The surface this binder covers is a patch of helices and adjoining loops on a peptidoglycan binding-like domain-containing protein from Gammaproteobacteria. The binder is a nanobody. All structures and binding effects here are computed, and none has been tested by experiment.

Target: MVSWPREDLPLSRSERIELQTLLSARQYDAGAPDGIIGANTRKAIRSAQQSFGWPADGYPTHELLENLRKPVGQ

Starting nanobody: QVQLVESGGGLVQPGGSLRLSCAASGSISGYDIRGWYRQAPGKQRELVAHILNDGFKLYADSVKGRFTISRDNAKNTVYLQMNSLKPEDTAVYYCNELRAPRRRGSGSGYKAEESWGQGTQVTVSS

Residues are numbered sequentially along each chain, not by an antibody scheme. Each mutant carries one swap in the nanobody and is compared with the template, the best design so far. The first template is the starting nanobody, whose placement on the target is uncertain.

## Mutant 1: CDR2

How does H50→F change affinity?

Prediction: Affinity falls. Phenylalanine gives up histidine's ability to hydrogen bond, which may matter, but neither design docks reliably enough to show a lost contact.

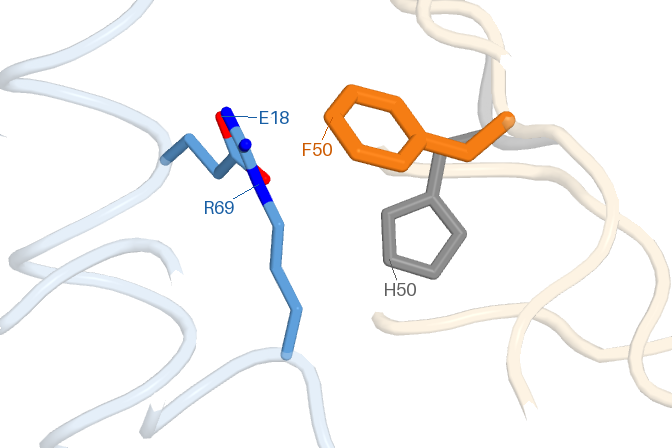
H50→F beside target E18 and R69, with the old side chain gray, the new one orange and target residues blue. Here and below, any dashes link polar atoms that lie close in one sampled model; the text follows the consensus of the predictions, so the two can differ.

## Mutant 2: CDR3

What effect does P101→G have on binding?

Prediction: Neutral, with binding about the same. Glycine is far more flexible than proline, but the nanobody's position stays unsettled with either.

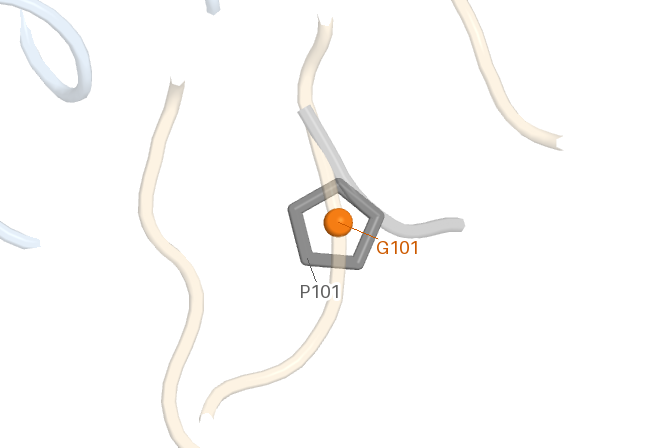
P101→G, with no target residue near enough to draw.

## Mutant 3: CDR2

Is F56→W likely to strengthen binding?

Prediction: No, it is probably neutral. Phenylalanine's contacts are uncertain, while tryptophan rests against target S14 and E15. The larger ring reaches the helix without any evident benefit.

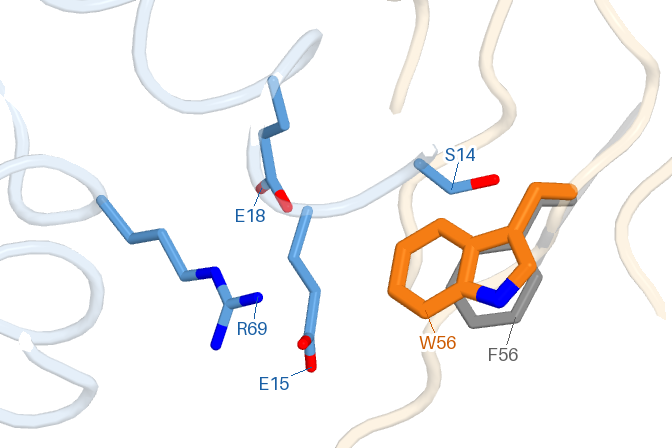
F56→W with target S14, E15, E18 and R69.

## Mutant 4: CDR3

Does Y110→R bind better than the template, worse, or the same?

Prediction: Worse. A flexible, positive side chain replaces a flat aromatic one. Neither design has a dependable placement, so contacts cannot explain the loss.

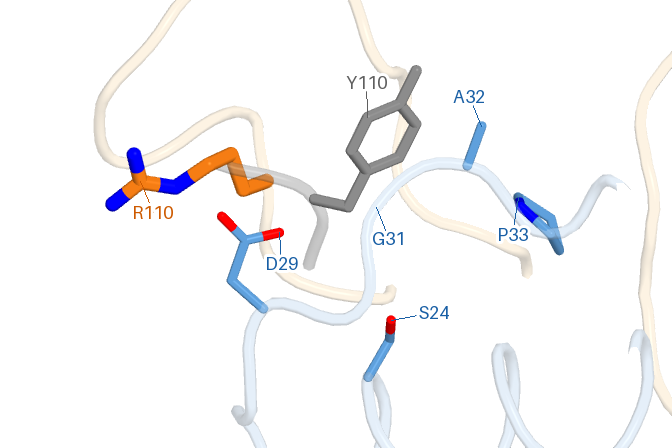
Y110→R with target S24, D29, G31, A32 and P33.

## Mutant 5: CDR3

A colleague thinks Y110→S binds more poorly than the template. Is that so?

Prediction: Yes, binding weakens. Docking remains uncertain. Serine keeps a hydroxyl but, like arginine, lacks the ring, which suggests the ring is the useful part.

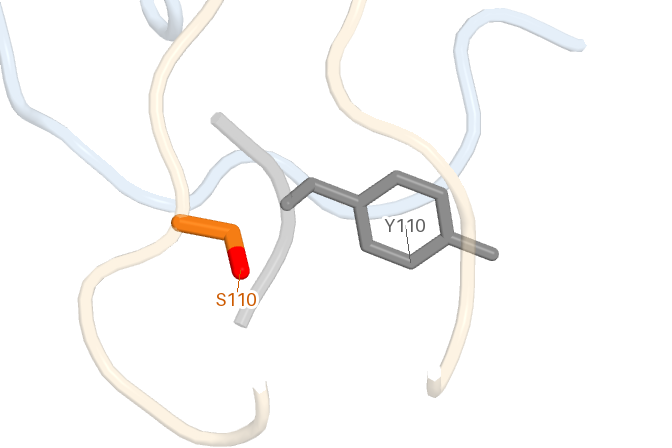
Y110→S, with the old binder laid onto the new pose and no target residue close enough to show.

## Mutant 6: CDR3

What happens to affinity with R104→P?

Prediction: It falls. Proline removes a positive charge and constrains the backbone. With no trustworthy pose before or after, either could be responsible.

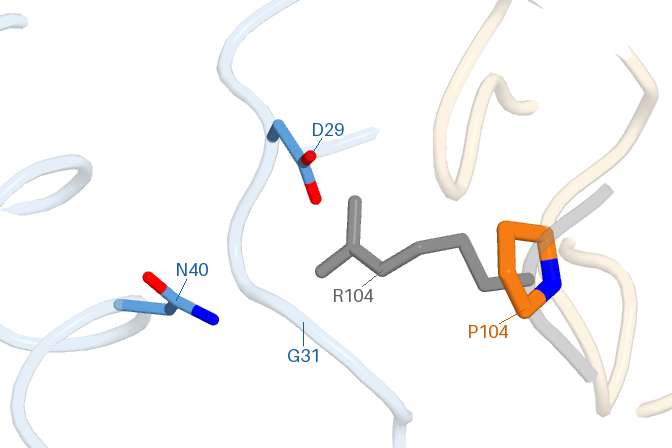
R104→P with target D29, G31 and N40.

## Mutant 7: CDR3

How would you characterise the effect of A100→Y?

Prediction: Unfavourable, as binding suffers. Tyrosine may be too bulky here, though neither model is settled enough to demonstrate crowding.

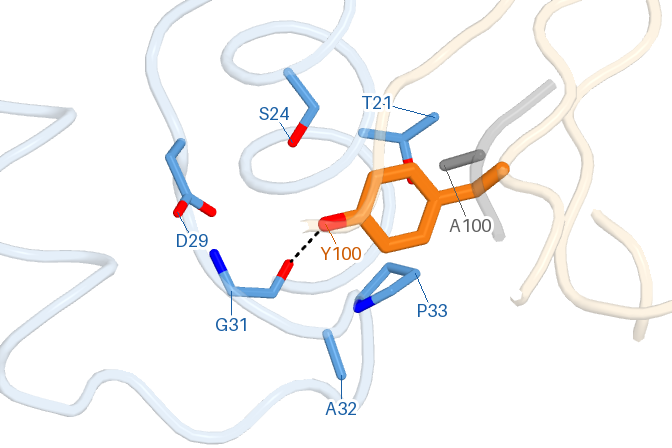
A100→Y with target T21, S24, D29, G31, A32 and P33.

## Mutant 8: CDR3

Is A100→V likely to tighten binding?

Prediction: Yes, likely. The previously uncertain nanobody now takes a defined position, with valine against target T21 and P33. A compact, branched side chain plausibly fills a space too large for alanine and too small for tyrosine. V100 joins the template.

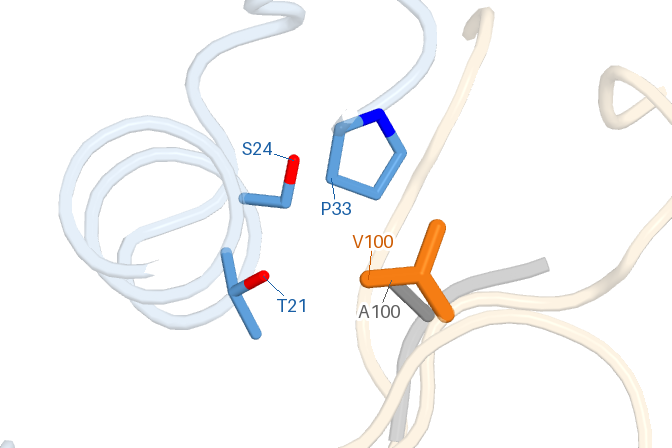
A100→V with target T21, S24 and P33.

## Mutant 9: CDR3

Is Y110→I better, worse or the same for binding?

Prediction: Worse. Tyrosine lies against target G31 and A32 and makes backbone hydrogen bonds with target S24 and D29. Isoleucine only grazes D29 and G31. Binder G109 gains a backbone hydrogen bond to D29, but binder A112 loses its own to S24. Hydrophobicity alone seems insufficient, perhaps because a flat ring fits this loop more closely.

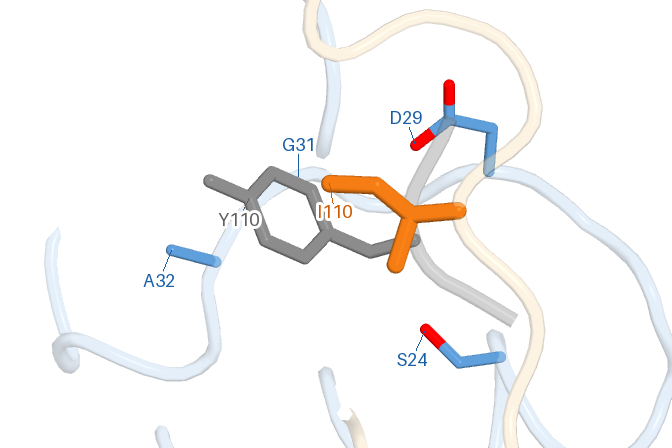
Y110→I with target S24, D29, G31 and A32.

## Mutant 10: CDR3

Is a colleague right to expect weaker binding from R104→M?

Prediction: No, binding is comparable. Arginine forms a salt bridge with target D29, while methionine makes no lasting contact. The bridge therefore looks dispensable, and the earlier loss with proline may owe more to backbone constraint than to charge.

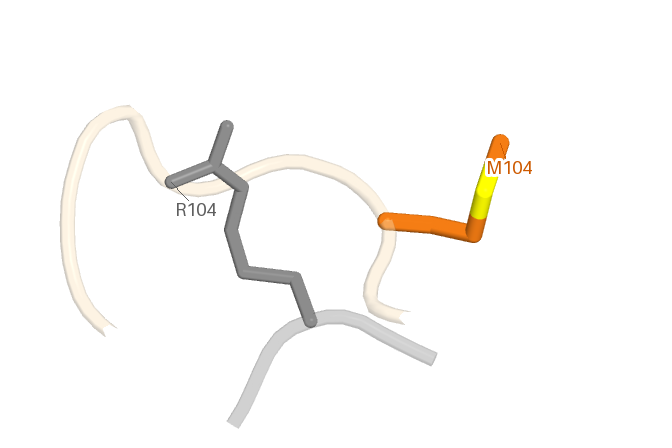
R104→M, with the old binder laid onto the new pose and no target residue within drawing range.

## Mutant 11: CDR3

How does affinity respond to L98→I?

Prediction: It rises. Leucine contacts target A25, and isoleucine reaches both A25 and T21. Branching nearer the backbone appears to suit the small side chains on this helix. The gain comes even though binder Y110 and A112 lose their backbone hydrogen bonds to target S24 in this model. I98 is carried forward alongside V100.

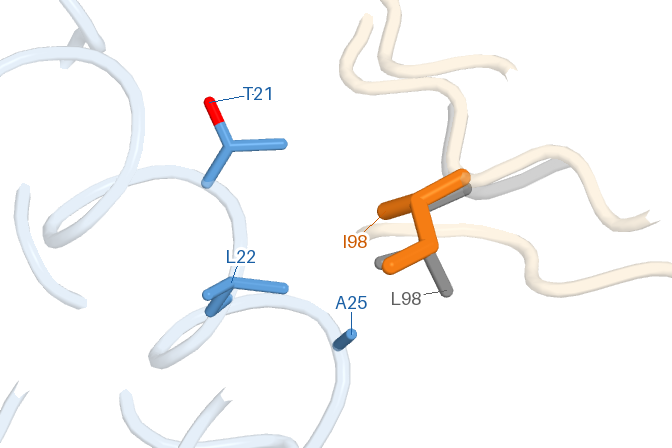
L98→I with target T21, L22 and A25.

## Mutant 12: CDR2

What does F56→G do to binding?

Prediction: The effect is favourable, and binding improves. Phenylalanine presses against target S14, which glycine merely brushes, but the neighbours rearrange. Binder L52 gains contact with target I17, and binder L58 with S14. Binder Y31 moves from target I17 and T21 to A32, while binder I33 leaves target L22.

Removing the ring may let CDR2 settle against the helix, which would also fit tryptophan's lack of benefit. G56 enters the template.

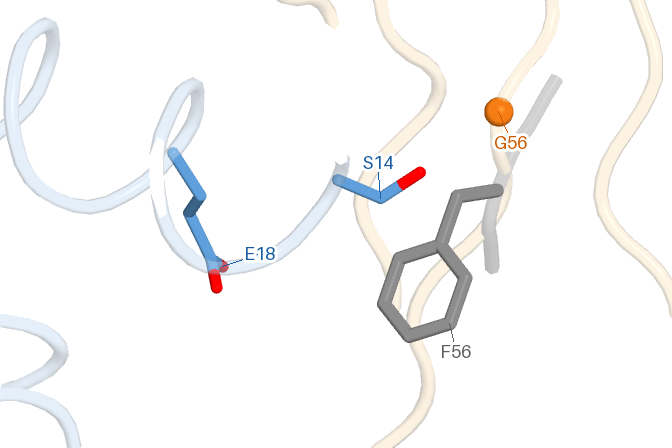
F56→G with target S14 and E18.

## Mutant 13: CDR2

Should L58→Y strengthen binding?

Prediction: No, it probably weakens it. Leucine lies across target S14, E15 and E18, whereas tyrosine contacts target R69 instead. Binder I33, Q44 and L52 pick up target L22, Q74 and E18, respectively. However, L52 leaves target I17, binder Y31 leaves target A32, and binder A112 lacks the template's backbone hydrogen bond to target S24. The larger ring seems to shift the whole interface into a poorer fit.

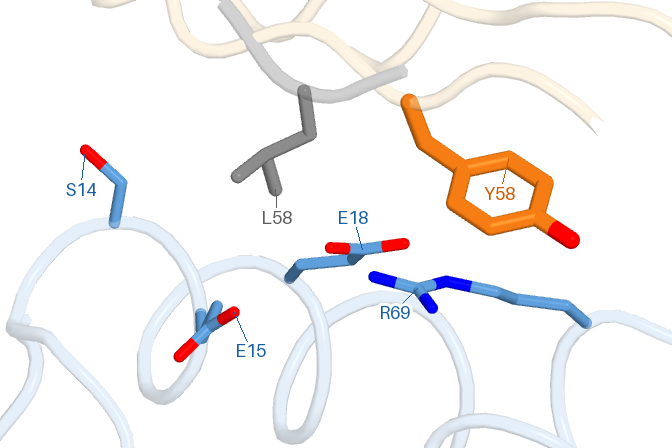
L58→Y with target S14, E15, E18 and R69.

## Mutant 14: CDR3

Compared with the template, is Y110→F better, worse or the same?

Prediction: About the same. Phenylalanine keeps tyrosine's contacts with target G31 and A32 and the backbone hydrogen bond to S24, losing the one to D29. Together with the arginine, serine and isoleucine results, this points to a need for the ring rather than the hydroxyl. The template keeps Y110.

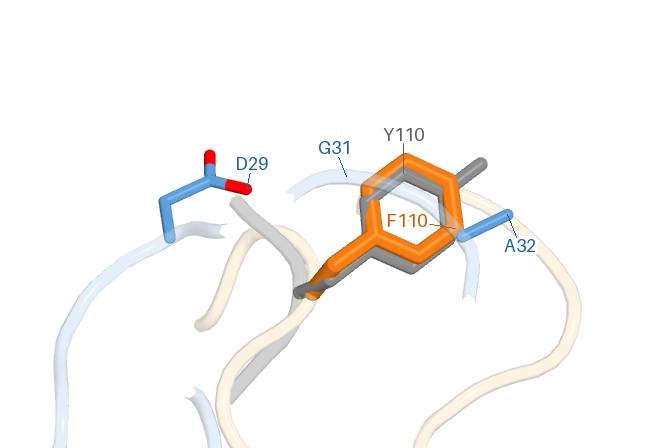
Y110→F with target D29, G31 and A32.

## Mutant 15: CDR3

A colleague suspects that S108→D weakens binding. Does it?

Prediction: No, binding is comparable. Serine only skims target D29, and aspartate has no persistent contact. The added negative charge probably stays far enough from D29 to matter little.

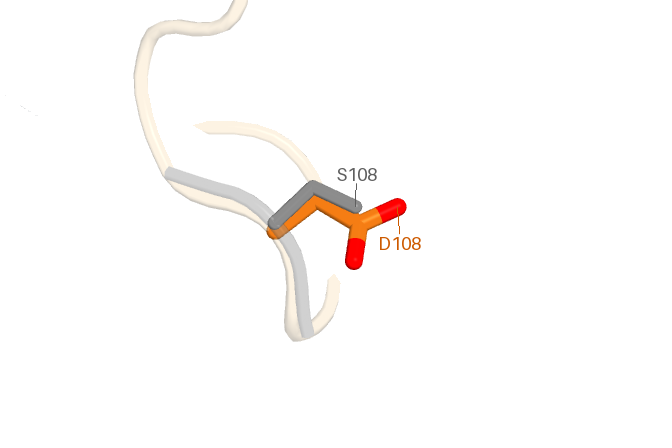
S108→D, with no target residue near enough to appear.

## Mutant 16: CDR3

What change in affinity follows G109→M?

Prediction: Affinity holds steady. Methionine turns glycine's faint contact with target D29 into a fuller one. Meanwhile, binder Y110 loses its backbone hydrogen bond to D29, and binder A112 loses both its bond to target S24 and its contact with A25. Gain and losses may cancel.

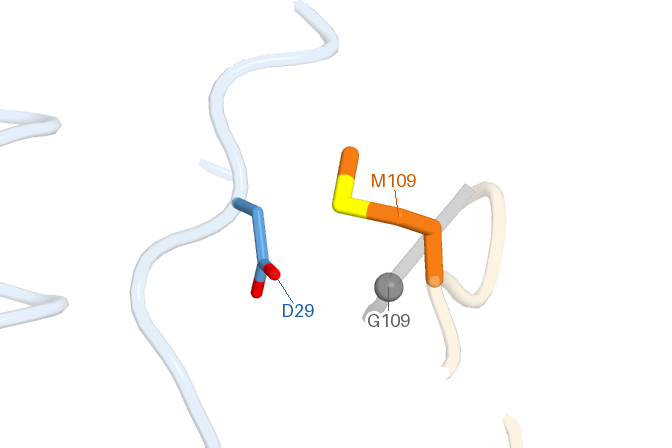
G109→M with target D29.

## Mutant 17: CDR3

How does A112→T affect binding?

Prediction: It is neutral, leaving binding essentially unaltered. Both residues sit against target S24 and A25, but threonine trades the backbone hydrogen bond with S24 for one with target Q27. Binder Y31 shifts from target A32 to I17, and binder Y110 loses its bond to target D29 and its contact with G31. The extra bulk seems to redistribute contacts without net benefit.

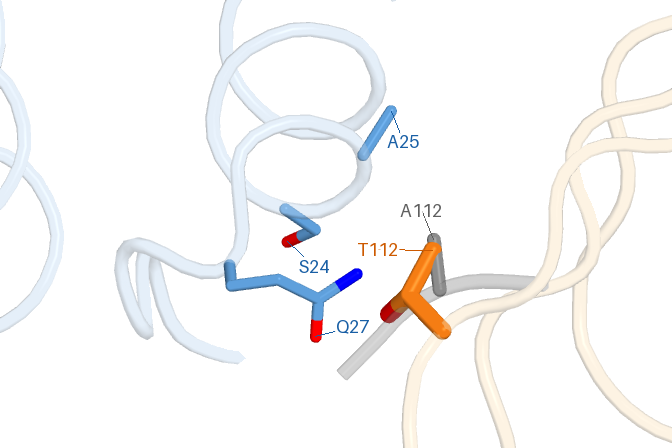
A112→T with target S24, A25 and Q27.

## What the target wants

The best design overall is mutant 12, which combines A100→V, L98→I and F56→G. It is predicted to bind far better than the starting nanobody, and its interface is confidently modelled.

Final nanobody: QVQLVESGGGLVQPGGSLRLSCAASGSISGYDIRGWYRQAPGKQRELVAHILNDGGKLYADSVKGRFTISRDNAKNTVYLQMNSLKPEDTAVYYCNEIRVPRRRGSGSGYKAEESWGQGTQVTVSS

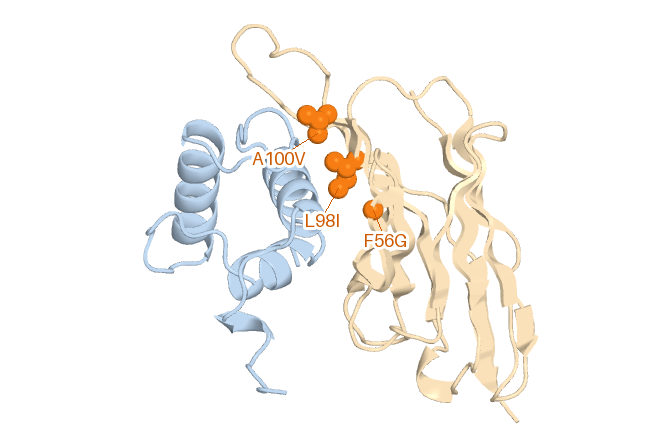
The final complex, with the target pale blue, the binder pale orange and side chains that differ from the start as orange spheres.

The predictions favor compact, branched hydrophobic side chains in CDR3: I98 against target T21 and A25, and V100 against target P33. They also favor an aromatic ring at binder position 110, tyrosine or phenylalanine, over target G31 and A32. Binder Y110 and A112 add backbone hydrogen bonds to target S24, though these vary between models.

In CDR2, the predictions favor glycine at 56, leucine at 58 across target S14, E15 and E18, and histidine at 50, which hydrogen bonds to E18 in the final model.

Other contacts go untested by swaps. Binder Y31 meets target A32 and P33, I33 meets E18 and T21, and L52 meets S14 and I17. In the framework, Y37 and R45 touch target P71, L47 touches target R69, and K64 sits near the like-charged target R6.

The predictions argue against phenylalanine at binder position 50, tyrosine at 58 or 100, proline at 104, and arginine, serine or isoleucine at 110. The swaps tried at 101, 108, 109 and 112 make little computed difference.